Substitutions in a minibinder against a MEKHLA domain-containing protein

The target is a MEKHLA domain-containing protein from an Actinomycetota bacterium.

Target sequence: MSRVDLIKELLDSYAVRLGHELIARTGDHVEDARLLDALEAVVLAHDGAADPVFTYANEAAAALWKTTVNQLVGMPSRLSAAPEHRDARASALGAALATGVVLDYSGERQALDGSRFVIHNATLWTFVNGPGQAATFIDWSPAAV

Starting sequence of the 65-residue minibinder: SDELEEYIKEALREYFGIEDFNEEVIERAKEAVRKDPEKYSPKKPGGEMALYFLLKKINEEVANQ

Backbone model:
Amino acid sequence: MSRVDLIKELLDSYAVRLGHELIARTGDHVEDARLLDALEAVVLAHDGAADPVFTYANEAAAALWKTTVNQLVGMPSRLSAAPEHRDARASALGAALATGVVLDYSGERQALDGSRFVIHNATLWTFVNGPGQAATFIDWSPAAV
Amino acid sequence: SDELEEYIKEALREYFGIEDFNEEVIERAKEAVRKDPEKYSPKKPGGEMALYFLLKKINEEVANQ
């Protein structure tokens, strides 16, 4: 699956699962991909394998995890969370697989520099046409020092 | 030490599905971790992610030789 095809499925599945569009689509899949890449909200997707790896990340995600998009793509997604929070994260991903959508998800994550933050009101959804899940959120706060 | 090598091998298995270990990858990873052991420590926040990126880079470099 090409990058543009992956992003199209991410956007299509969001619309199916949530009943509204994540972005104002342009009719041009290449331009839509650029809009998603630059979106202020964090957007991530993974391949839905038993030990999933990230297949998409936008610039907002890279900034929050203190790394680059190129480094995030291919990384086991569980590494985005501290070890003690990985079971809770796995349960949320499993719930999204079972129902297609999880709304208002919160969870603690860990960036490359060791900083911790809590994501708030995240939406998780499953792809309709293929294996995979995605997440989006705009709100987060630093975890206590 | 043997503990460092086992940590690196476990990461190669878990993160990359590699079980037929390349000795050059192992030795380069050990050298890099020894220069900055706290950066890659599984006990330090972010250490596992740092080790993942280190191993990804070394795997690519060795594969392209």

All structures and binding outcomes here are computed predictions, and none comes from a laboratory measurement.

Trial 1 makes Y15L+M49W+F53E, and computed binding goes down. In the starting binder, Tyr15 on helix 1 rests against the target's Pro76 and Leu79. On helix 3, Met49 meets the target's Met75, Ala111 and Leu112, while Phe53 covers its Thr67, Gln71, Met75 and Leu112. The variant cannot be placed reliably on the target. A charge at 53 probably suits this largely nonpolar surface poorly, but any of the three substitutions could be responsible.

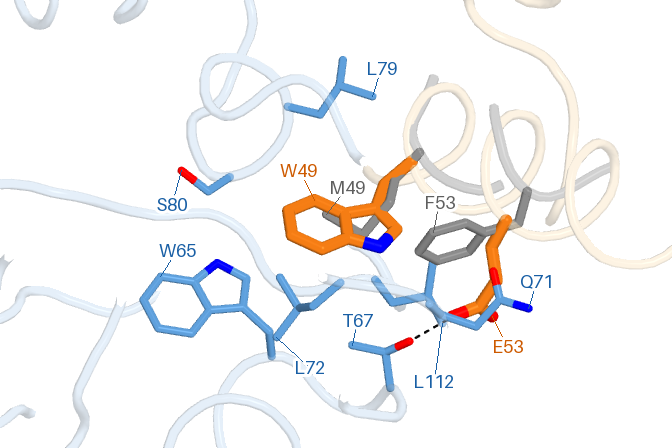
M49W and F53E near the target's Thr67, Gln71, Leu79 and Leu112, with old side chains in gray, new ones in orange and target residues in blue. These views use one predicted model apiece and draw its polar contacts as dashes; the description keeps to bonds found in a majority of the models.

Trial 2, E14R, is inferior to the starting design by the score. The binder's Glu14, on helix 1, forms a salt bridge with the target's Arg78, and with arginine in its place no dependable binding position emerges. The likely reason is that an attraction has become a repulsion between two positive side chains.

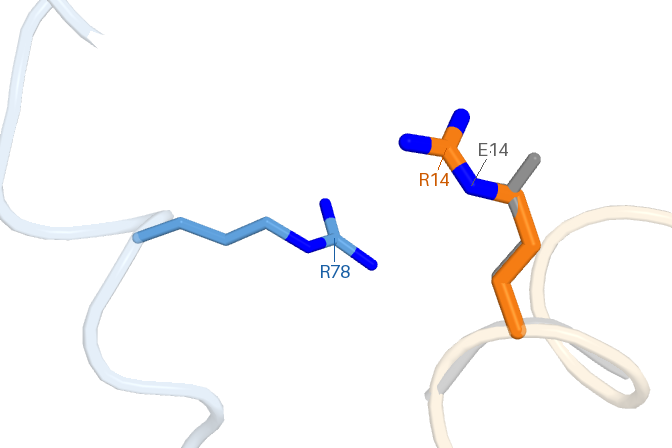
E14R beside the target's Arg78.

With M49F in trial 3, computed binding falls. The binder's Met49 lies against the target's Met75, Ala111 and Leu112, whereas the phenylalanine variant has no well-defined placement. Both side chains are hydrophobic, so shape may be the issue: methionine can bend to follow a surface, and a rigid ring cannot.

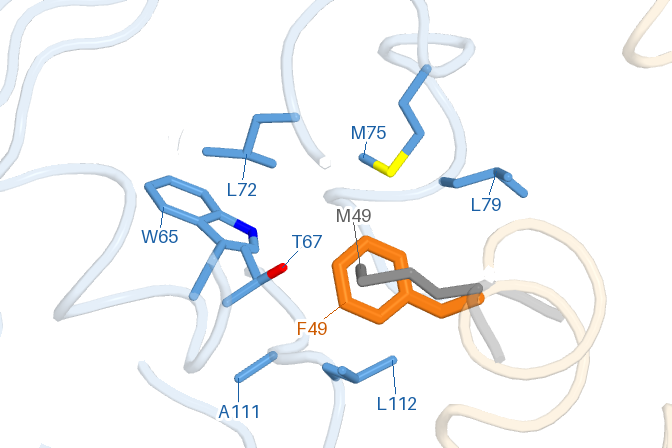
M49F among the target's Trp65, Met75, Leu79, Ala111 and Leu112.

Trial 4 combines Y15V+E48V+A50V and is inferior by the score. The binder gives up the ring of Tyr15, which lies on the target's Pro76 and Leu79, and the charge of Glu48, which pairs from helix 3 with the target's Arg86. Ala50, on the same helix, only grazes the target's Leu112. The predicted complex becomes uncertain. Lost contacts and valine's modest helix propensity could both contribute.

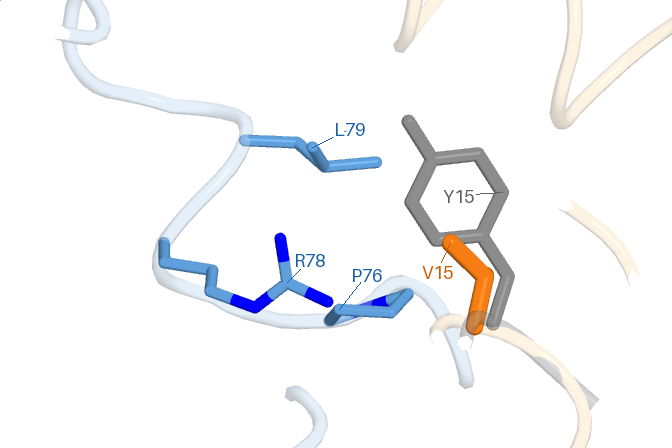
Y15V near the target's Pro76, Arg78 and Leu79, with the variant overlaid on the earlier design's pose.

In trial 5, P45A+G46K+E48M, computed binding goes down. Pro45 and Gly46 sit in the binder loop before helix 3. The proline leans on the target's Gly114, and the glycine brushes its Gln110, Ala111, Leu112 and Gly114. The variant finds no convincing position. Replacing proline and glycine may reshape the loop, but methionine at 48 also removes the salt bridge to the target's Arg86, so the causes cannot be separated.

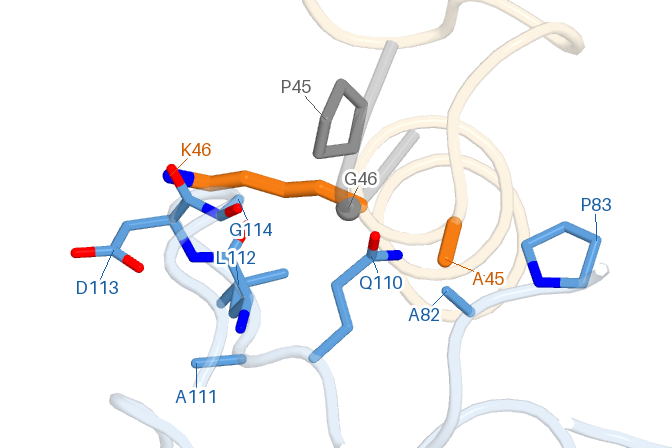
P45A and G46K near the target's Pro83 and its stretch from Gln110 to Gly114, with the variant superimposed on the earlier design's pose.

Trial 6 makes E48I alone, and computed binding drops. Isoleucine cannot form the salt bridge that the binder's Glu48 makes with the target's Arg86, and the prediction no longer settles on an interface. Because nothing else changes, this is more direct evidence that the position benefits from a negative charge.

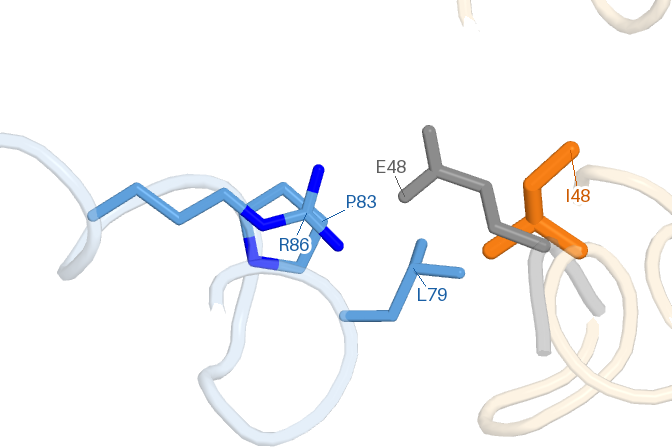
E48I near the target's Leu79, Pro83 and Arg86.

By the score, trial 7, A50F+Y52L+F53W, is inferior to the best design so far. The binder's Tyr52, on helix 3, hydrogen-bonds to the target backbone at Gly74 and Met75 and lies against Met75, Pro76 and Leu79. Leucine removes its ring and hydroxyl, while the binder's Ala50 and Phe53, both near the target's Leu112, grow larger. No reliable arrangement results, perhaps through lost packing at 52, crowding beside it, or both.

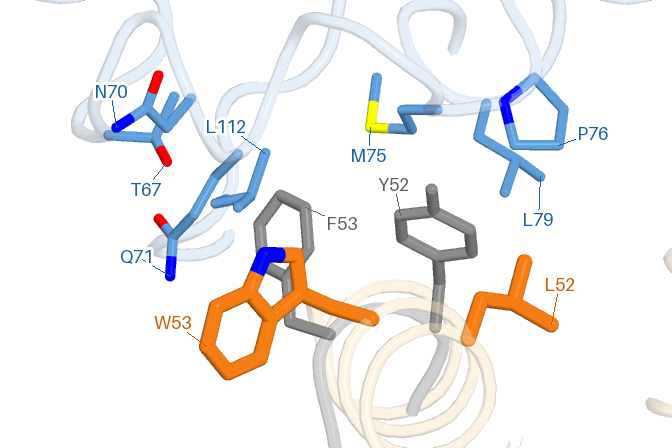
Y52L and F53W facing the target's Thr67, Gln71, Met75, Pro76, Leu79 and Leu112.

Computed binding goes down with trial 8, E14K+P45H+Y52L. Lysine at binder position 14 puts a positive charge where glutamate paired with the target's Arg78. The binder also loses the proline that touches the target's Gly114 and the tyrosine that lies on its Met75, Pro76 and Leu79. The variant's placement is doubtful. The result agrees with trial 2, although it does not isolate the charge reversal.

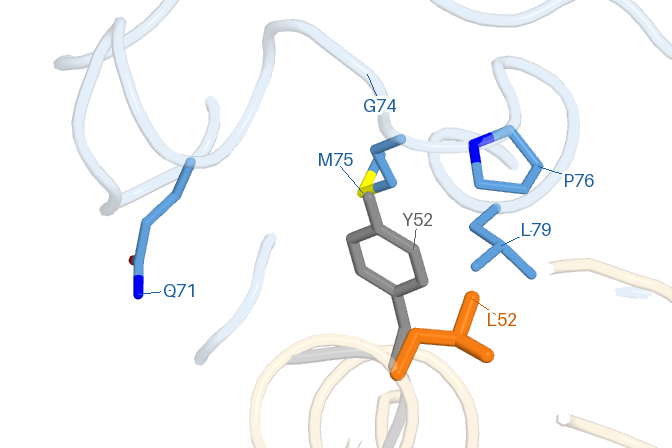
Y52L near the target's Gly74, Met75, Pro76 and Leu79, with the variant overlaid on the earlier design's pose.

Trial 9 introduces G46M+M49I+Y52F, and computed binding declines. In the binder, a long side chain replaces the loop glycine next to the target's Gln110, Ala111 and Leu112, a branched one replaces Met49 against the target's Met75, and the ring at 52 loses its hydroxyl. The resulting complex is too uncertain for its contacts to be read, so it cannot show which substitution is poorly tolerated.

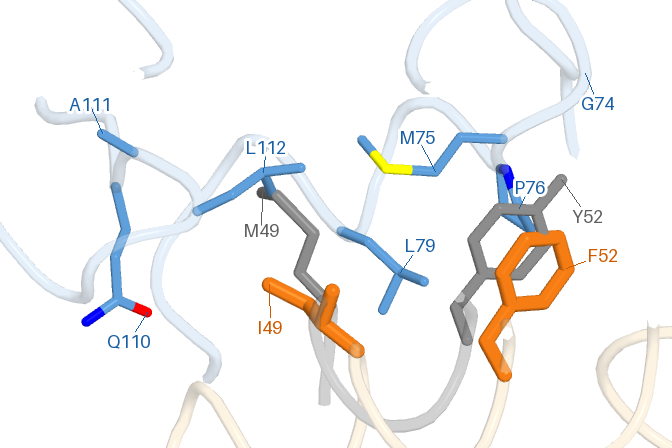
Y52F and M49I beside the target's Met75, Pro76, Leu79, Ala111 and Leu112.

E48R, in trial 10, is inferior by the score. The binder's salt bridge to the target's Arg86 is no longer possible, and the variant has no trustworthy placement. Repulsion between arginines is plausible, but since neutral isoleucine also lowers computed binding, losing the acid may be explanation enough.

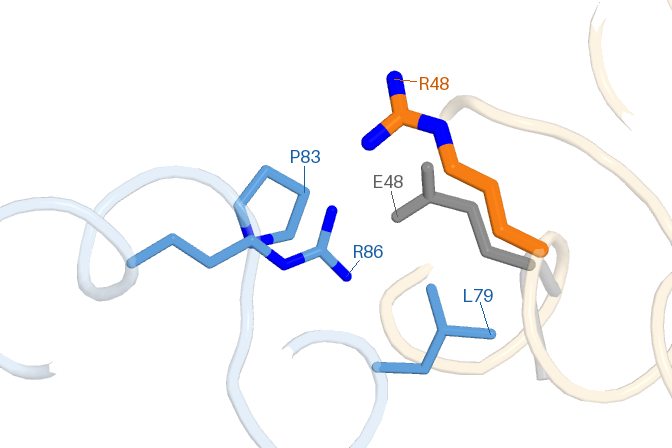
E48R near the target's Leu79, Pro83 and Arg86, with the variant superimposed on the earlier design's pose.

Trial 11 makes E14Y+E48Q+Y52L, and computed binding goes down. The binder loses the charges that pair with the target's Arg78 and Arg86, along with the ring over its Pro76 and Leu79. No clear interface is predicted. Glutamine resembles glutamate in size and can hydrogen-bond, but it cannot make a salt bridge; its own share of the loss is unknown.

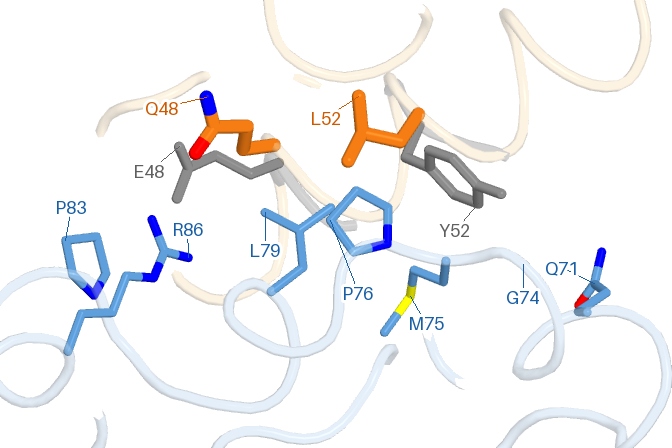
Y52L and E48Q near the target's Met75, Pro76, Leu79 and Arg86, with the variant overlaid on the earlier design's pose.

For trial 12, Y52I, computed binding is lower. The binder's Tyr52 offers both hydrogen bonds and a broad, flat face to the target's surface from Gly74 to Leu79, and the isoleucine variant cannot be positioned with confidence. Hydrophobicity alone seems insufficient here, though this substitution does not distinguish the loss of the ring from the loss of the hydroxyl.

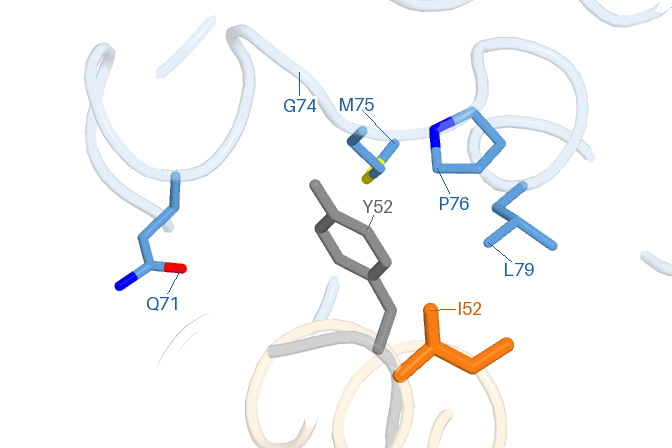
Y52I facing the target's Gln71, Gly74, Met75, Pro76 and Leu79.

With I8V+K44E+Y52F in trial 13, computed binding goes up, and this variant replaces the starting design as the best design so far. The binder's Phe52 gives up the backbone hydrogen bonds but lies against the target's Gly74, Met75, Pro76 and Leu79, which suggests that the ring matters more than the hydroxyl. Binder positions 8, in helix 1, and 44, in the loop, make no lasting target contact before or after. They could still act through folding or overall charge, so the gain belongs to the three together.

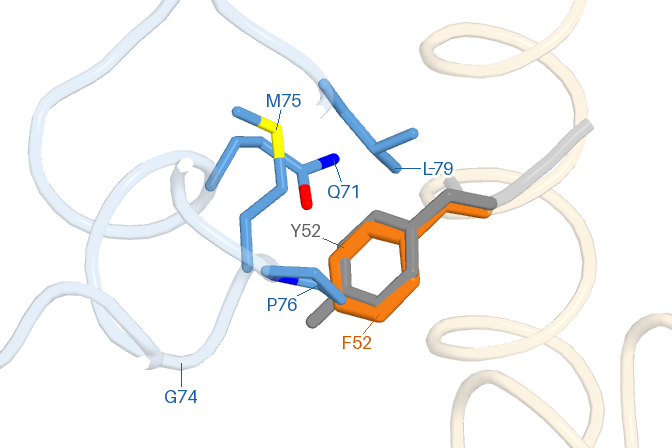
Y52F facing the target's Gln71, Gly74, Met75, Pro76 and Leu79.

Trial 14 adds A50G, and computed binding is essentially unchanged. At binder position 50, glycine skims the target's Leu112 just as alanine does, so the methyl group appears to contribute little. The best design so far keeps Ala50.

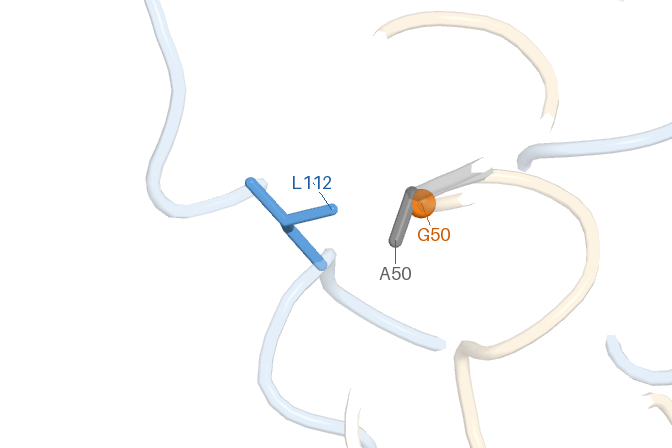
A50G beside the target's Leu112.

Trial 15, K56Y, is far inferior by the score. In the best design so far, Lys56 on helix 3 hydrogen-bonds to the target backbone at Asn70 and Val73; with tyrosine, no credible binding position remains. Lysine's flexible chain and charged tip can reach several backbone carbonyls at once, which a stiff ring with one hydroxyl probably cannot match. Lys56 stays.

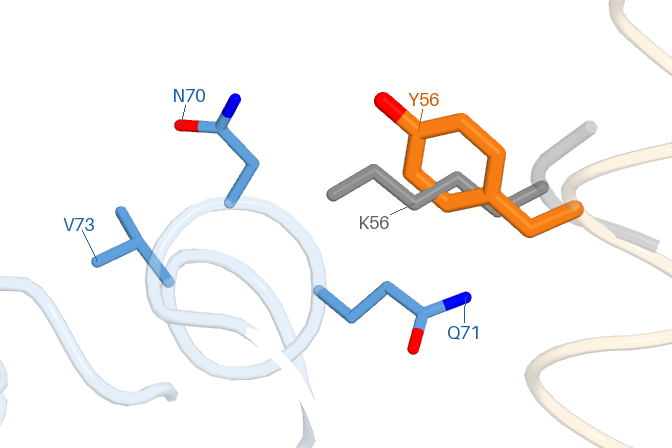
K56Y near the target's Asn70, Gln71 and Val73.

Computed binding rises with E14D in trial 16, and Asp14 is carried into the best design so far. Like glutamate, the binder's aspartate forms a salt bridge with the target's Arg78. The shorter side chain may give up less freedom on pairing, but the contacts themselves do not explain the gain.

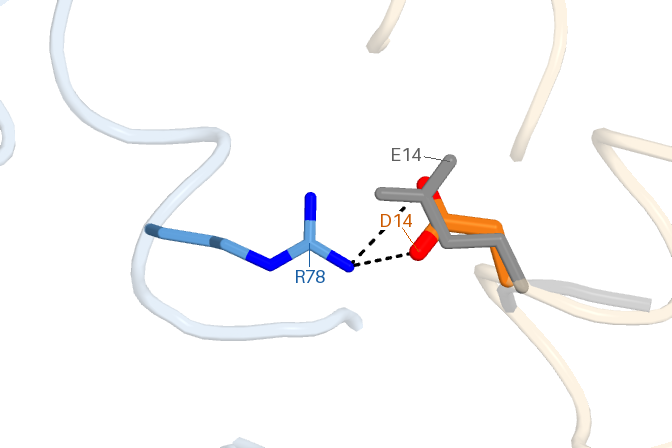
E14D beside the target's Arg78.

In trial 17, F53I, computed binding goes up sharply, and the substitution is kept. The binder's Ile53 retains the contacts of phenylalanine with the target's Gln71, Met75 and Leu112, and loses the one with Thr67. Touching more residues is thus not always an advantage. A compact hydrophobic side chain may let helix 3 sit more comfortably, although the contacts do not establish this.

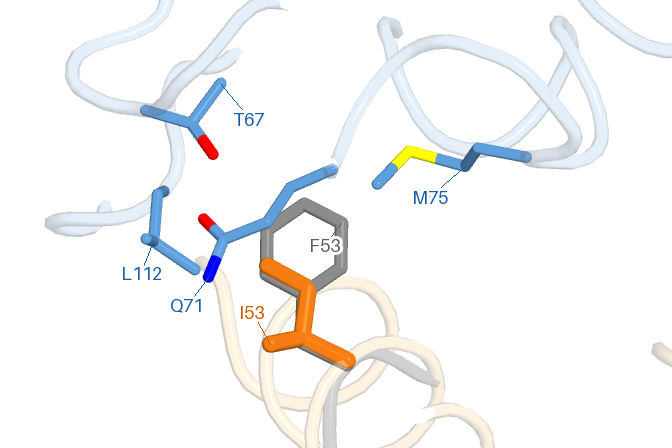
F53I among the target's Thr67, Gln71, Met75 and Leu112.

The best design overall carries I8V+E14D+K44E+Y52F+F53I. It is far superior to the starting design by the score, and its interface is predicted with confidence.

Final sequence: SDELEEYVKEALRDYFGIEDFNEEVIERAKEAVRKDPEKYSPKEPGGEMALFILLKKINEEVANQ

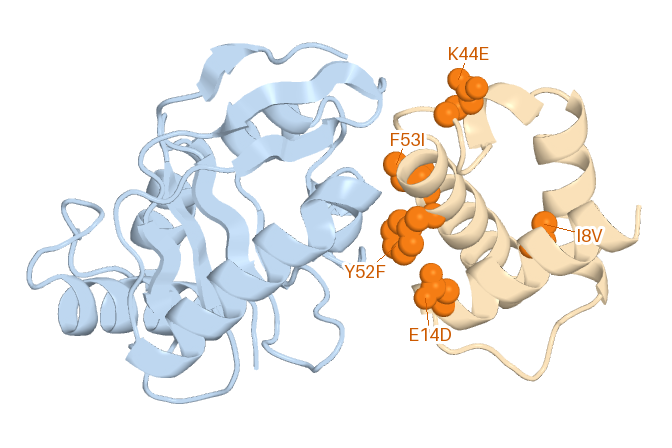
The whole final complex, with the target in pale blue, the binder in pale orange and the side chains that differ from the start as orange spheres.

Against this target, the predictions favor a hydrophobic face on helix 3, covering the target's Met75, Pro76, Leu79 and Leu112. They prefer flexible methionine at binder position 49, an aromatic ring at 52 that need not carry a hydroxyl, and compact isoleucine at 53. The binder's Tyr15 extends this face over the target's Pro76 and Leu79, and its Pro45 meets the target's Gly114. These two and Gly46 are changed only in combinations, so the case for keeping them is less direct.

Around that face, the predictions favor three charged binder residues. Asp14 pairs with the target's Arg78 and is preferred to glutamate, despite lying near the like charge of the target's Asp51. Glu48 pairs with the target's Arg86 and also rests on its Leu79, and Lys56 hydrogen-bonds to the target backbone at Asn70 and Val73. The computed results argue against a positive charge at 14, losing the acid at 48, a ring at 49 or 56, and a branched aliphatic side chain at 52.